Researcher: The target is a DUF1330 domain-containing protein from Pseudomonadota.

Target sequence: MTQPAASSHAVIVMYDAPAELDAWMHGDHYREVLATPGVTGVRRYEVLDGPQACRKYLAVIETDDLDATLAWRDSEAGARSQQDANQRGVANRLGLTCRRIY

Starting binder: QKKFDPAKLNVEGVKAFLEDFQEANKDKILSEPSEVMKQLRADQKEVYGQLSQADKSKFFNLLFGNPEASAILKEIVDAIVEAALSR

Backbone model:
Amino acid sequence: MTQPAASSHAVIVMYDAPAELDAWMHGDHYREVLATPGVTGVRRYEVLDGPQACRKYLAVIETDDLDATLAWRDSEAGARSQQDANQRGVANRLGLTCRRIY
Amino acid sequence: QKKFDPAKLNVEGVKAFLEDFQEANKDKILSEPSEVMKQLRADQKEVYGQLSQADKSKFFNLLFGNPEASAILKEIVDAIVEAALSR
């Protein structure tokens, strides 16, 4: 059980991926994401419907230290993590960086 | 209470950081996995919060990219997650 009201920011990523990636995604990958600087939680959704939903999945990565989370993402380690995901079949990423206002 | 020494921004220093964390929290992982995860985030922030941008990148590349250090980090996170899932 998380304290969702504590997180100040979120990184939201919409993307496509084959369902075969679920085990890796929910295991090793999200454990890496949870260890990422600032990150307080990660949630993954399958997109069911929407007029502009061009991607199959949406992930919400909650963080209380956005600058550190983005510094990791932009580091060599973060680039390798993204490249690994791409090589496994993650595609068509659309990313949003968000500040919590409620 | 010890500031992380920038001269120890290397494999041995990052391993020591992780091993010290693991030892200090080994009993709490089973009973308080969420609190241990919060402590891991706080301890990391204490290190990188005092580093230049270039040194932050070096710290992250060691922590996540060096085989020895990243294996210890993975062991810690796996233990925390497994304890949380068992509750």
């Amino acid at each position: 059980m998380t304290q969702p009201a504590a997180s100040s920011h979120a990184v939201i990523v919409m993307y496509d991926a084959p369902a075969e990636l679920d085990a890796w995604m929910h295991g090793d990958h999200y454990r890496e994401v949870l260890a990422t600087p600032g990150v307080t939680g990660v949630r993954r959704y399958e997109v069911l419907d929407g007029p502009q939903a061009c991607r199959k999945y949406l992930a919400v990565i909650e963080t209380d230290d956005l600058d550190a989370t983005l510094a990791w993402r932009d580091s060599e380690a973060g680039a390798r993590s993204q490249q690994d995901a791409n090589q496994r079949g993650v595609a068509n990423r659309l990313g949003l960086t968000c500040r919590r206002i409620y | 209470q010890k500031k992380f020494d920038p001269a120890k921004l290397n494999v041995e220093g990052v391993k020591a950081f992780l091993e010290d964390f693991q030892e200090a929290n080994k009993d709490k992982i089973l009973s308080e996995p969420s609190e241990v995860m919060k402590q891991l985030r706080a301890d990391q922030k204490e290190v990188y919060g005092q580093l230049s941008q270039a040194d932050k990148s070096k710290f992250f590349n060691l922590l996540f990219g060096n085989p020895e250090a990243s294996a210890i980090l993975k062991e810690i996170v796996d233990a925390i997650v497994e304890a949380a899932l068992s509750r």

Modeller: All structures and outcomes here are computed predictions, with no measurements behind them.

Researcher: What does F60→L do? In binder helix 3, F60 rests against target P37, A71 and W72.

Modeller: It is expected to hurt, leaving no reliable binding pose. Leucine may fill that hydrophobic patch less fully than the ring in this design.

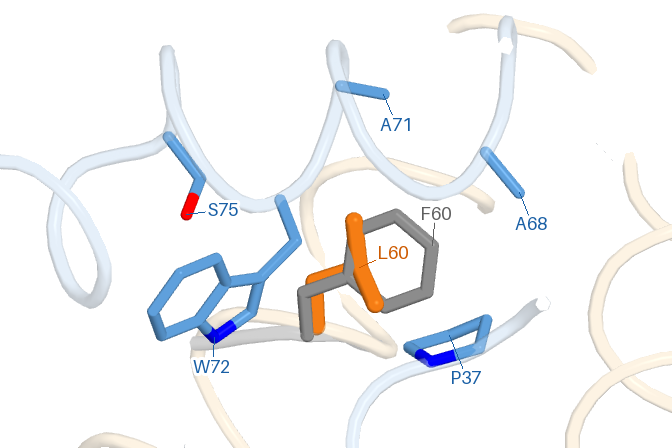
F60→L near target P37, A71 and W72, with the old side chain gray, the new one orange and target residues blue. Here and below, any dashes link polar atoms that lie close in one sampled model; a bond that most other predictions lack is treated as absent in the text.

Researcher: And Y48→M, in helix 2? The tyrosine touches target P37 and A68 and hydrogen-bonds to D65.

Modeller: The modelled interface deteriorates, and the binder's placement becomes uncertain. Methionine lacks the hydroxyl, so losing the link to D65 may matter.

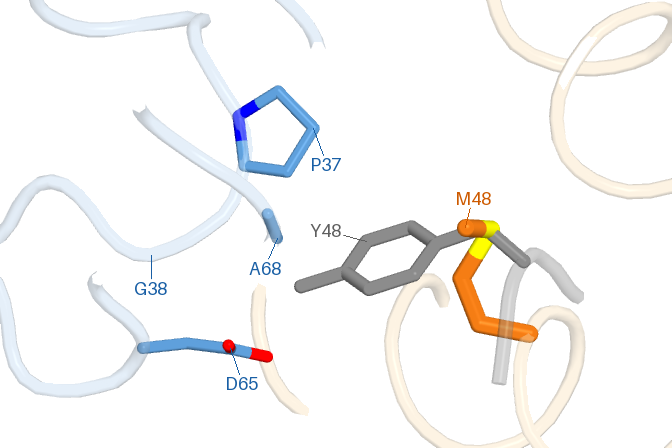
Y48→M beside target P37, D65 and A68.

Researcher: K74 in helix 4 forms a salt bridge with target D28. What about K74→R?

Modeller: It is predicted to be deleterious, with no dependable pose. The positive charge remains, so the contacts offer no clear explanation.

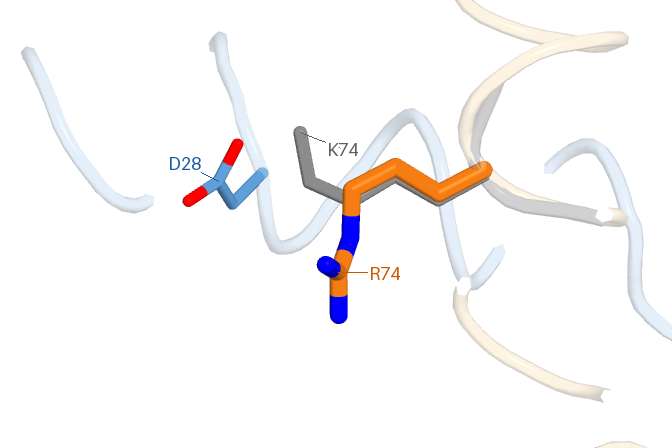
K74→R overlaid on the baseline pose, with target D28.

Researcher: Its neighbour L73 lies against target A35. How does L73→I fare?

Modeller: The modelled interface deteriorates, and docking is unresolved. Branching nearer the backbone may alter the fit against the alanine.

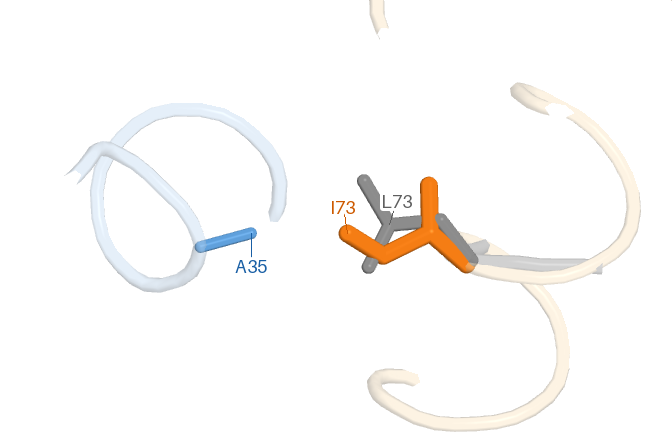
L73→I overlaid on the baseline pose, with target A35.

Researcher: Take Q44→I/F64→M/L73→F. Q44 in helix 2 grazes target A35 and P37, F64 in helix 3 covers A35, T36, P37 and W72, and L73 meets A35.

Modeller: Together they are expected to hurt, and no trustworthy complex emerges. All three reshape the surface facing A35, but none can be singled out.

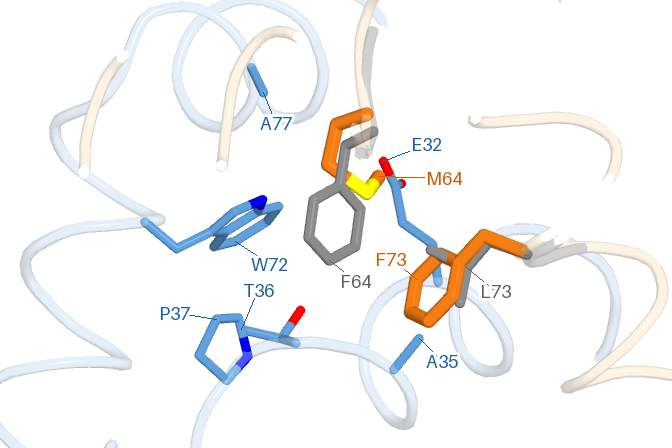
F64→M and L73→F overlaid on the baseline pose, around target A35, T36, P37 and W72.

Researcher: What about Q44→F alone, replacing that light contact with target A35 and P37?

Modeller: It is predicted to be deleterious. The pose is unreliable, suggesting that hydrophobic bulk here is insufficient by itself.

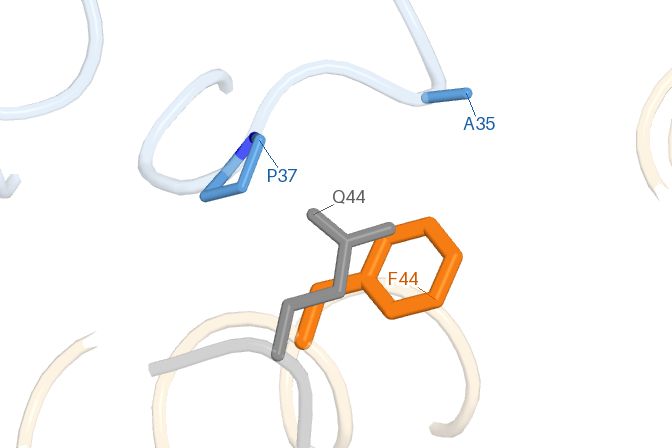
Q44→F beside target A35 and P37.

Researcher: M37 in binder helix 2 leans on target L34. What happens with M37→F?

Modeller: The modelled interface deteriorates, with no clear placement. A rigid ring may fit less easily than flexible methionine.

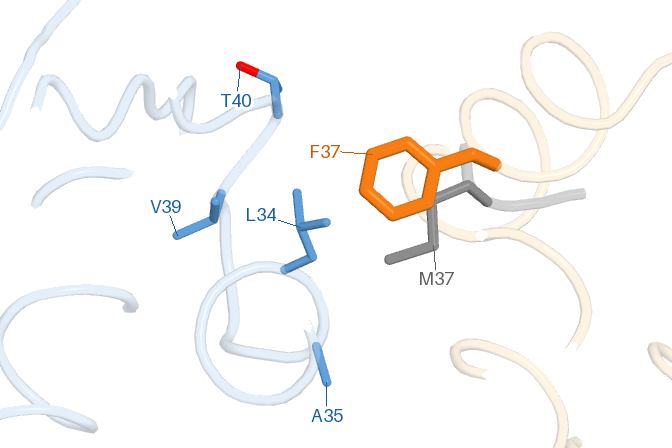
M37→F near target L34, A35, V39 and T40.

Researcher: One helical turn along, R41 contacts target T40. How about R41→Y?

Modeller: That is expected to hurt, and the binding arrangement is uncertain. Tyrosine gives up both charge and flexibility, either of which could matter beside this target loop.

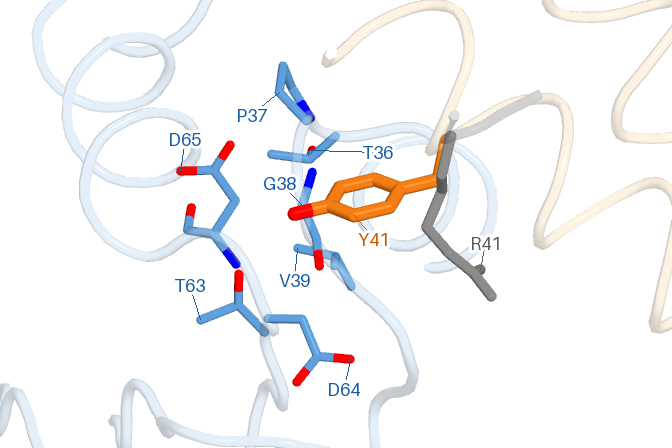
R41→Y overlaid on the baseline pose, near target T36, P37, G38 and V39.

Researcher: Consider F64→Y/E82→T/L85→F. F64 sits against target A35 through P37 and W72. In helix 4, E82 pairs with target R31, while L85 only brushes it.

Modeller: The combination is predicted to be deleterious, without a credible pose. Burying a hydroxyl or removing the salt bridge could be costly, but the edits cannot be separated.

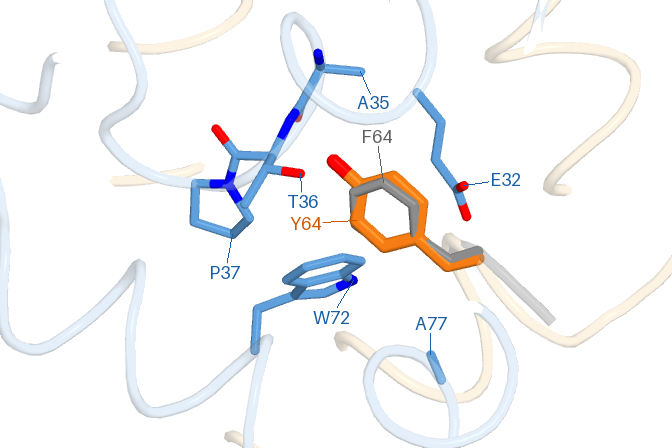
F64→Y overlaid on the baseline pose, among target A35, T36, P37 and W72.

Researcher: And F64→W alone, in that same space between target A35, T36, P37 and W72?

Modeller: The modelled interface deteriorates, and docking is again doubtful. The larger indole may crowd the site. The starting design remains the baseline.

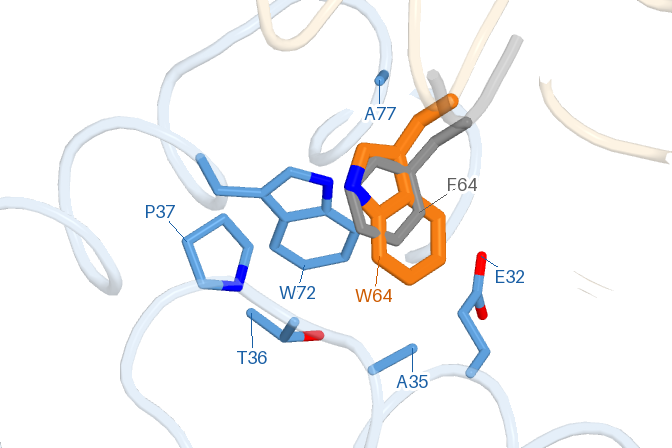
F64→W among target A35, T36, P37 and W72.

Researcher: What does R41→K do to the position touching target T40?

Modeller: The modelled interface improves greatly, making this the baseline. K41 hydrogen-bonds to the backbone of target L34, A35, T36 and V39, and binder V77 gains contact with A35. Backbone carbonyls are often exposed where a helix ends in a loop, as the target's does here. Lysine's compact ammonium group probably fits among them better than arginine's broad, flat tip or a tyrosine ring.

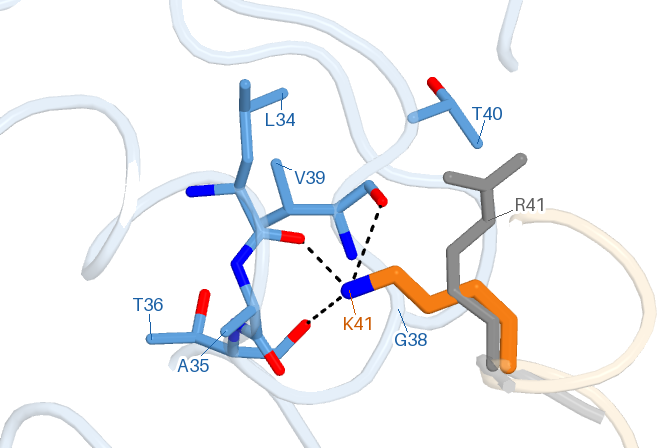
R41→K beside target L34, A35, T36 and V39.

Researcher: With K41 in place, what about E82→V? The glutamate forms a salt bridge with target R31.

Modeller: It is expected to hurt, so E82 stays. Valine makes no lasting contact with the target. Binder D78 adds contact with R31, but that apparently cannot replace the lost charge pair.

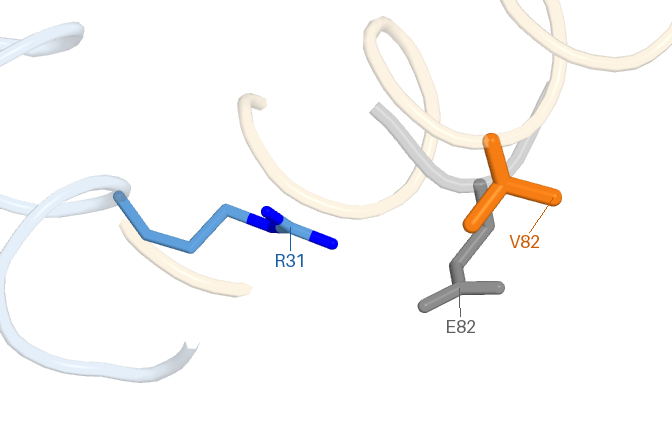
E82→V near target R31.

Researcher: In this baseline, Q44 hydrogen-bonds to the backbone of target A35. How does Q44→Y fare?

Modeller: It is predicted to be beneficial and joins the baseline. Y44 keeps that hydrogen bond and lies against A35 and P37, while binder K41 trades its bond to A35 for packing. Tyrosine probably suits the site by combining a ring with a hydrogen-bond donor. Phenylalanine lacks the donor, though that variant also lacks K41, so the comparison is imperfect.

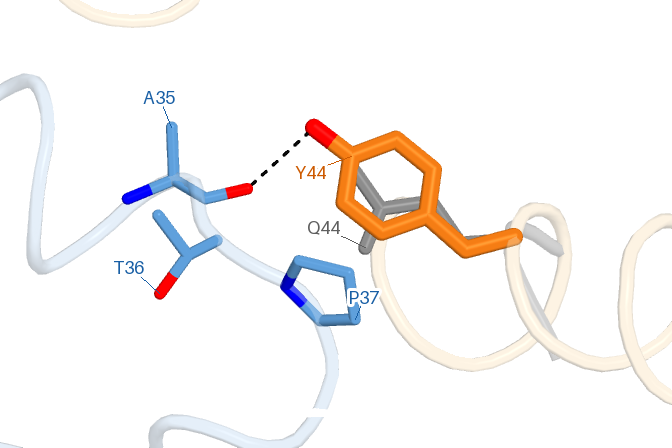
Q44→Y beside target A35, T36 and P37.

Researcher: What about Y48→F? Y48 now touches target P37, D65 and A68, and hydrogen-bonds to D65.

Modeller: The modelled interface deteriorates sharply, and the baseline keeps Y48. F48 retains only P37. Binder K41 also loses its packing with target A35, and binder N61 its bond to the target E76 backbone. As with methionine, D65 loses a polar partner, which may loosen the wider interface.

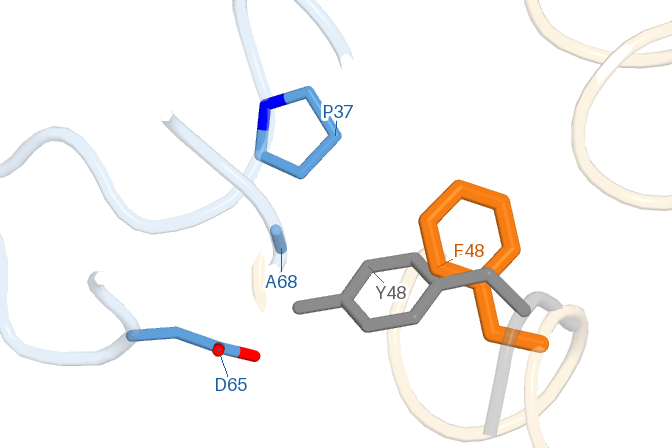
Y48→F near target P37, D65 and A68.

Researcher: Take M37→F/D78→E/S86→K. Binder M37 now just skims target L34, D78 in helix 4 pairs with target R31, and S86 makes no regular contact.

Modeller: They are expected to hurt badly, leaving no reliable pose, and are dropped. M37→F is also unfavorable alone in the starting design, but its share here is unknown.

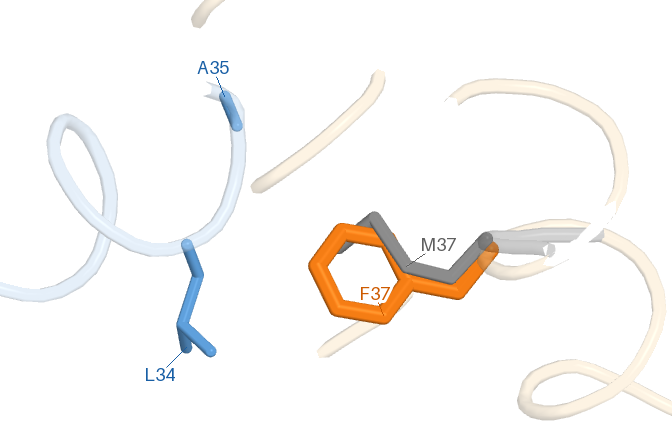
M37→F overlaid on the baseline pose, with target L34 and A35.

Researcher: And K45→R/Y48→F/F60→L? K45 in helix 2 has slight contact with target D65. Y48 bonds to D65 and touches P37 and A68, while F60 rests against P37, A71 and W72.

Modeller: The modelled interface improves, and all three are kept. R45 forms a salt bridge with D65, F48 touches A68, and L60 meets the same target residues as F60. Binder Y44 gains target T36, while binder K41 loses packing with A35 and F64 with P37.

R45 plausibly takes over as D65's partner, making the hydroxyl at 48 dispensable, though no variant isolates it. Y48→F and F60→L are each unfavorable alone in earlier baselines, so their effects seem to depend on their surroundings.

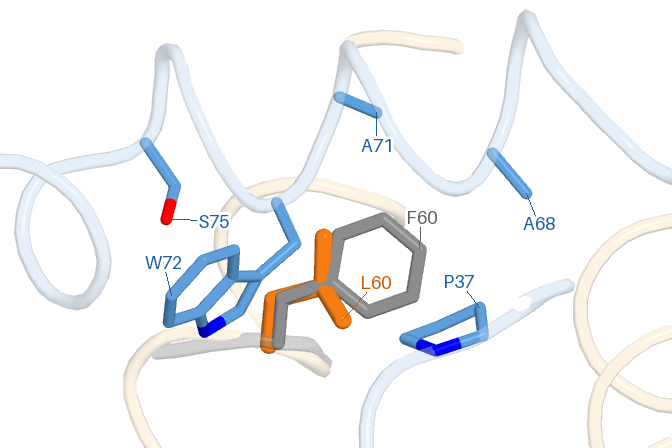
F60→L near target P37, A71 and W72.

Researcher: Which design comes out best overall?

Modeller: That last variant, carrying R41→K/Q44→Y/K45→R/Y48→F/F60→L. Its predicted interface is confident and far better than the starting one.

Final binder: QKKFDPAKLNVEGVKAFLEDFQEANKDKILSEPSEVMKQLKADYREVFGQLSQADKSKFLNLLFGNPEASAILKEIVDAIVEAALSR

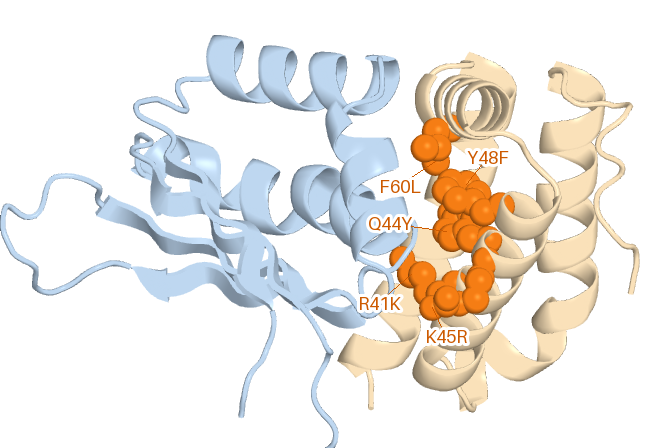
The final complex, with the target pale blue, the binder pale orange and side chains that differ from the start as orange spheres.

Researcher: What does this target want from a binder?

Modeller: The predictions favor lysine at binder position 41, bonding to the target backbone around L34 to V39, and tyrosine at 44, offering a ring and a hydrogen bond beside A35. They also favor a polar partner for target D65, either Y48 or R45.

Hydrophobic binder residues cover the nearby surface: F64 and phenylalanine or, in the final context, leucine at 60 meet target W72, while L73 and V77 meet A35. Binder N61 bonds to the backbone of target E76 and A77. Along helix 4, K74 pairs with target D28, and D78 and E82 with target R31, which V77 and V81 also touch.

The predictions disfavor leaving D65 unpartnered, replacing the acid at 82 with valine, and placing phenylalanine at 37 or tryptophan at 64. Even K74→R and L73→I are unfavorable, although those edits, like F64→W, are assessed only in the starting design, where a lost pose says little about the cause.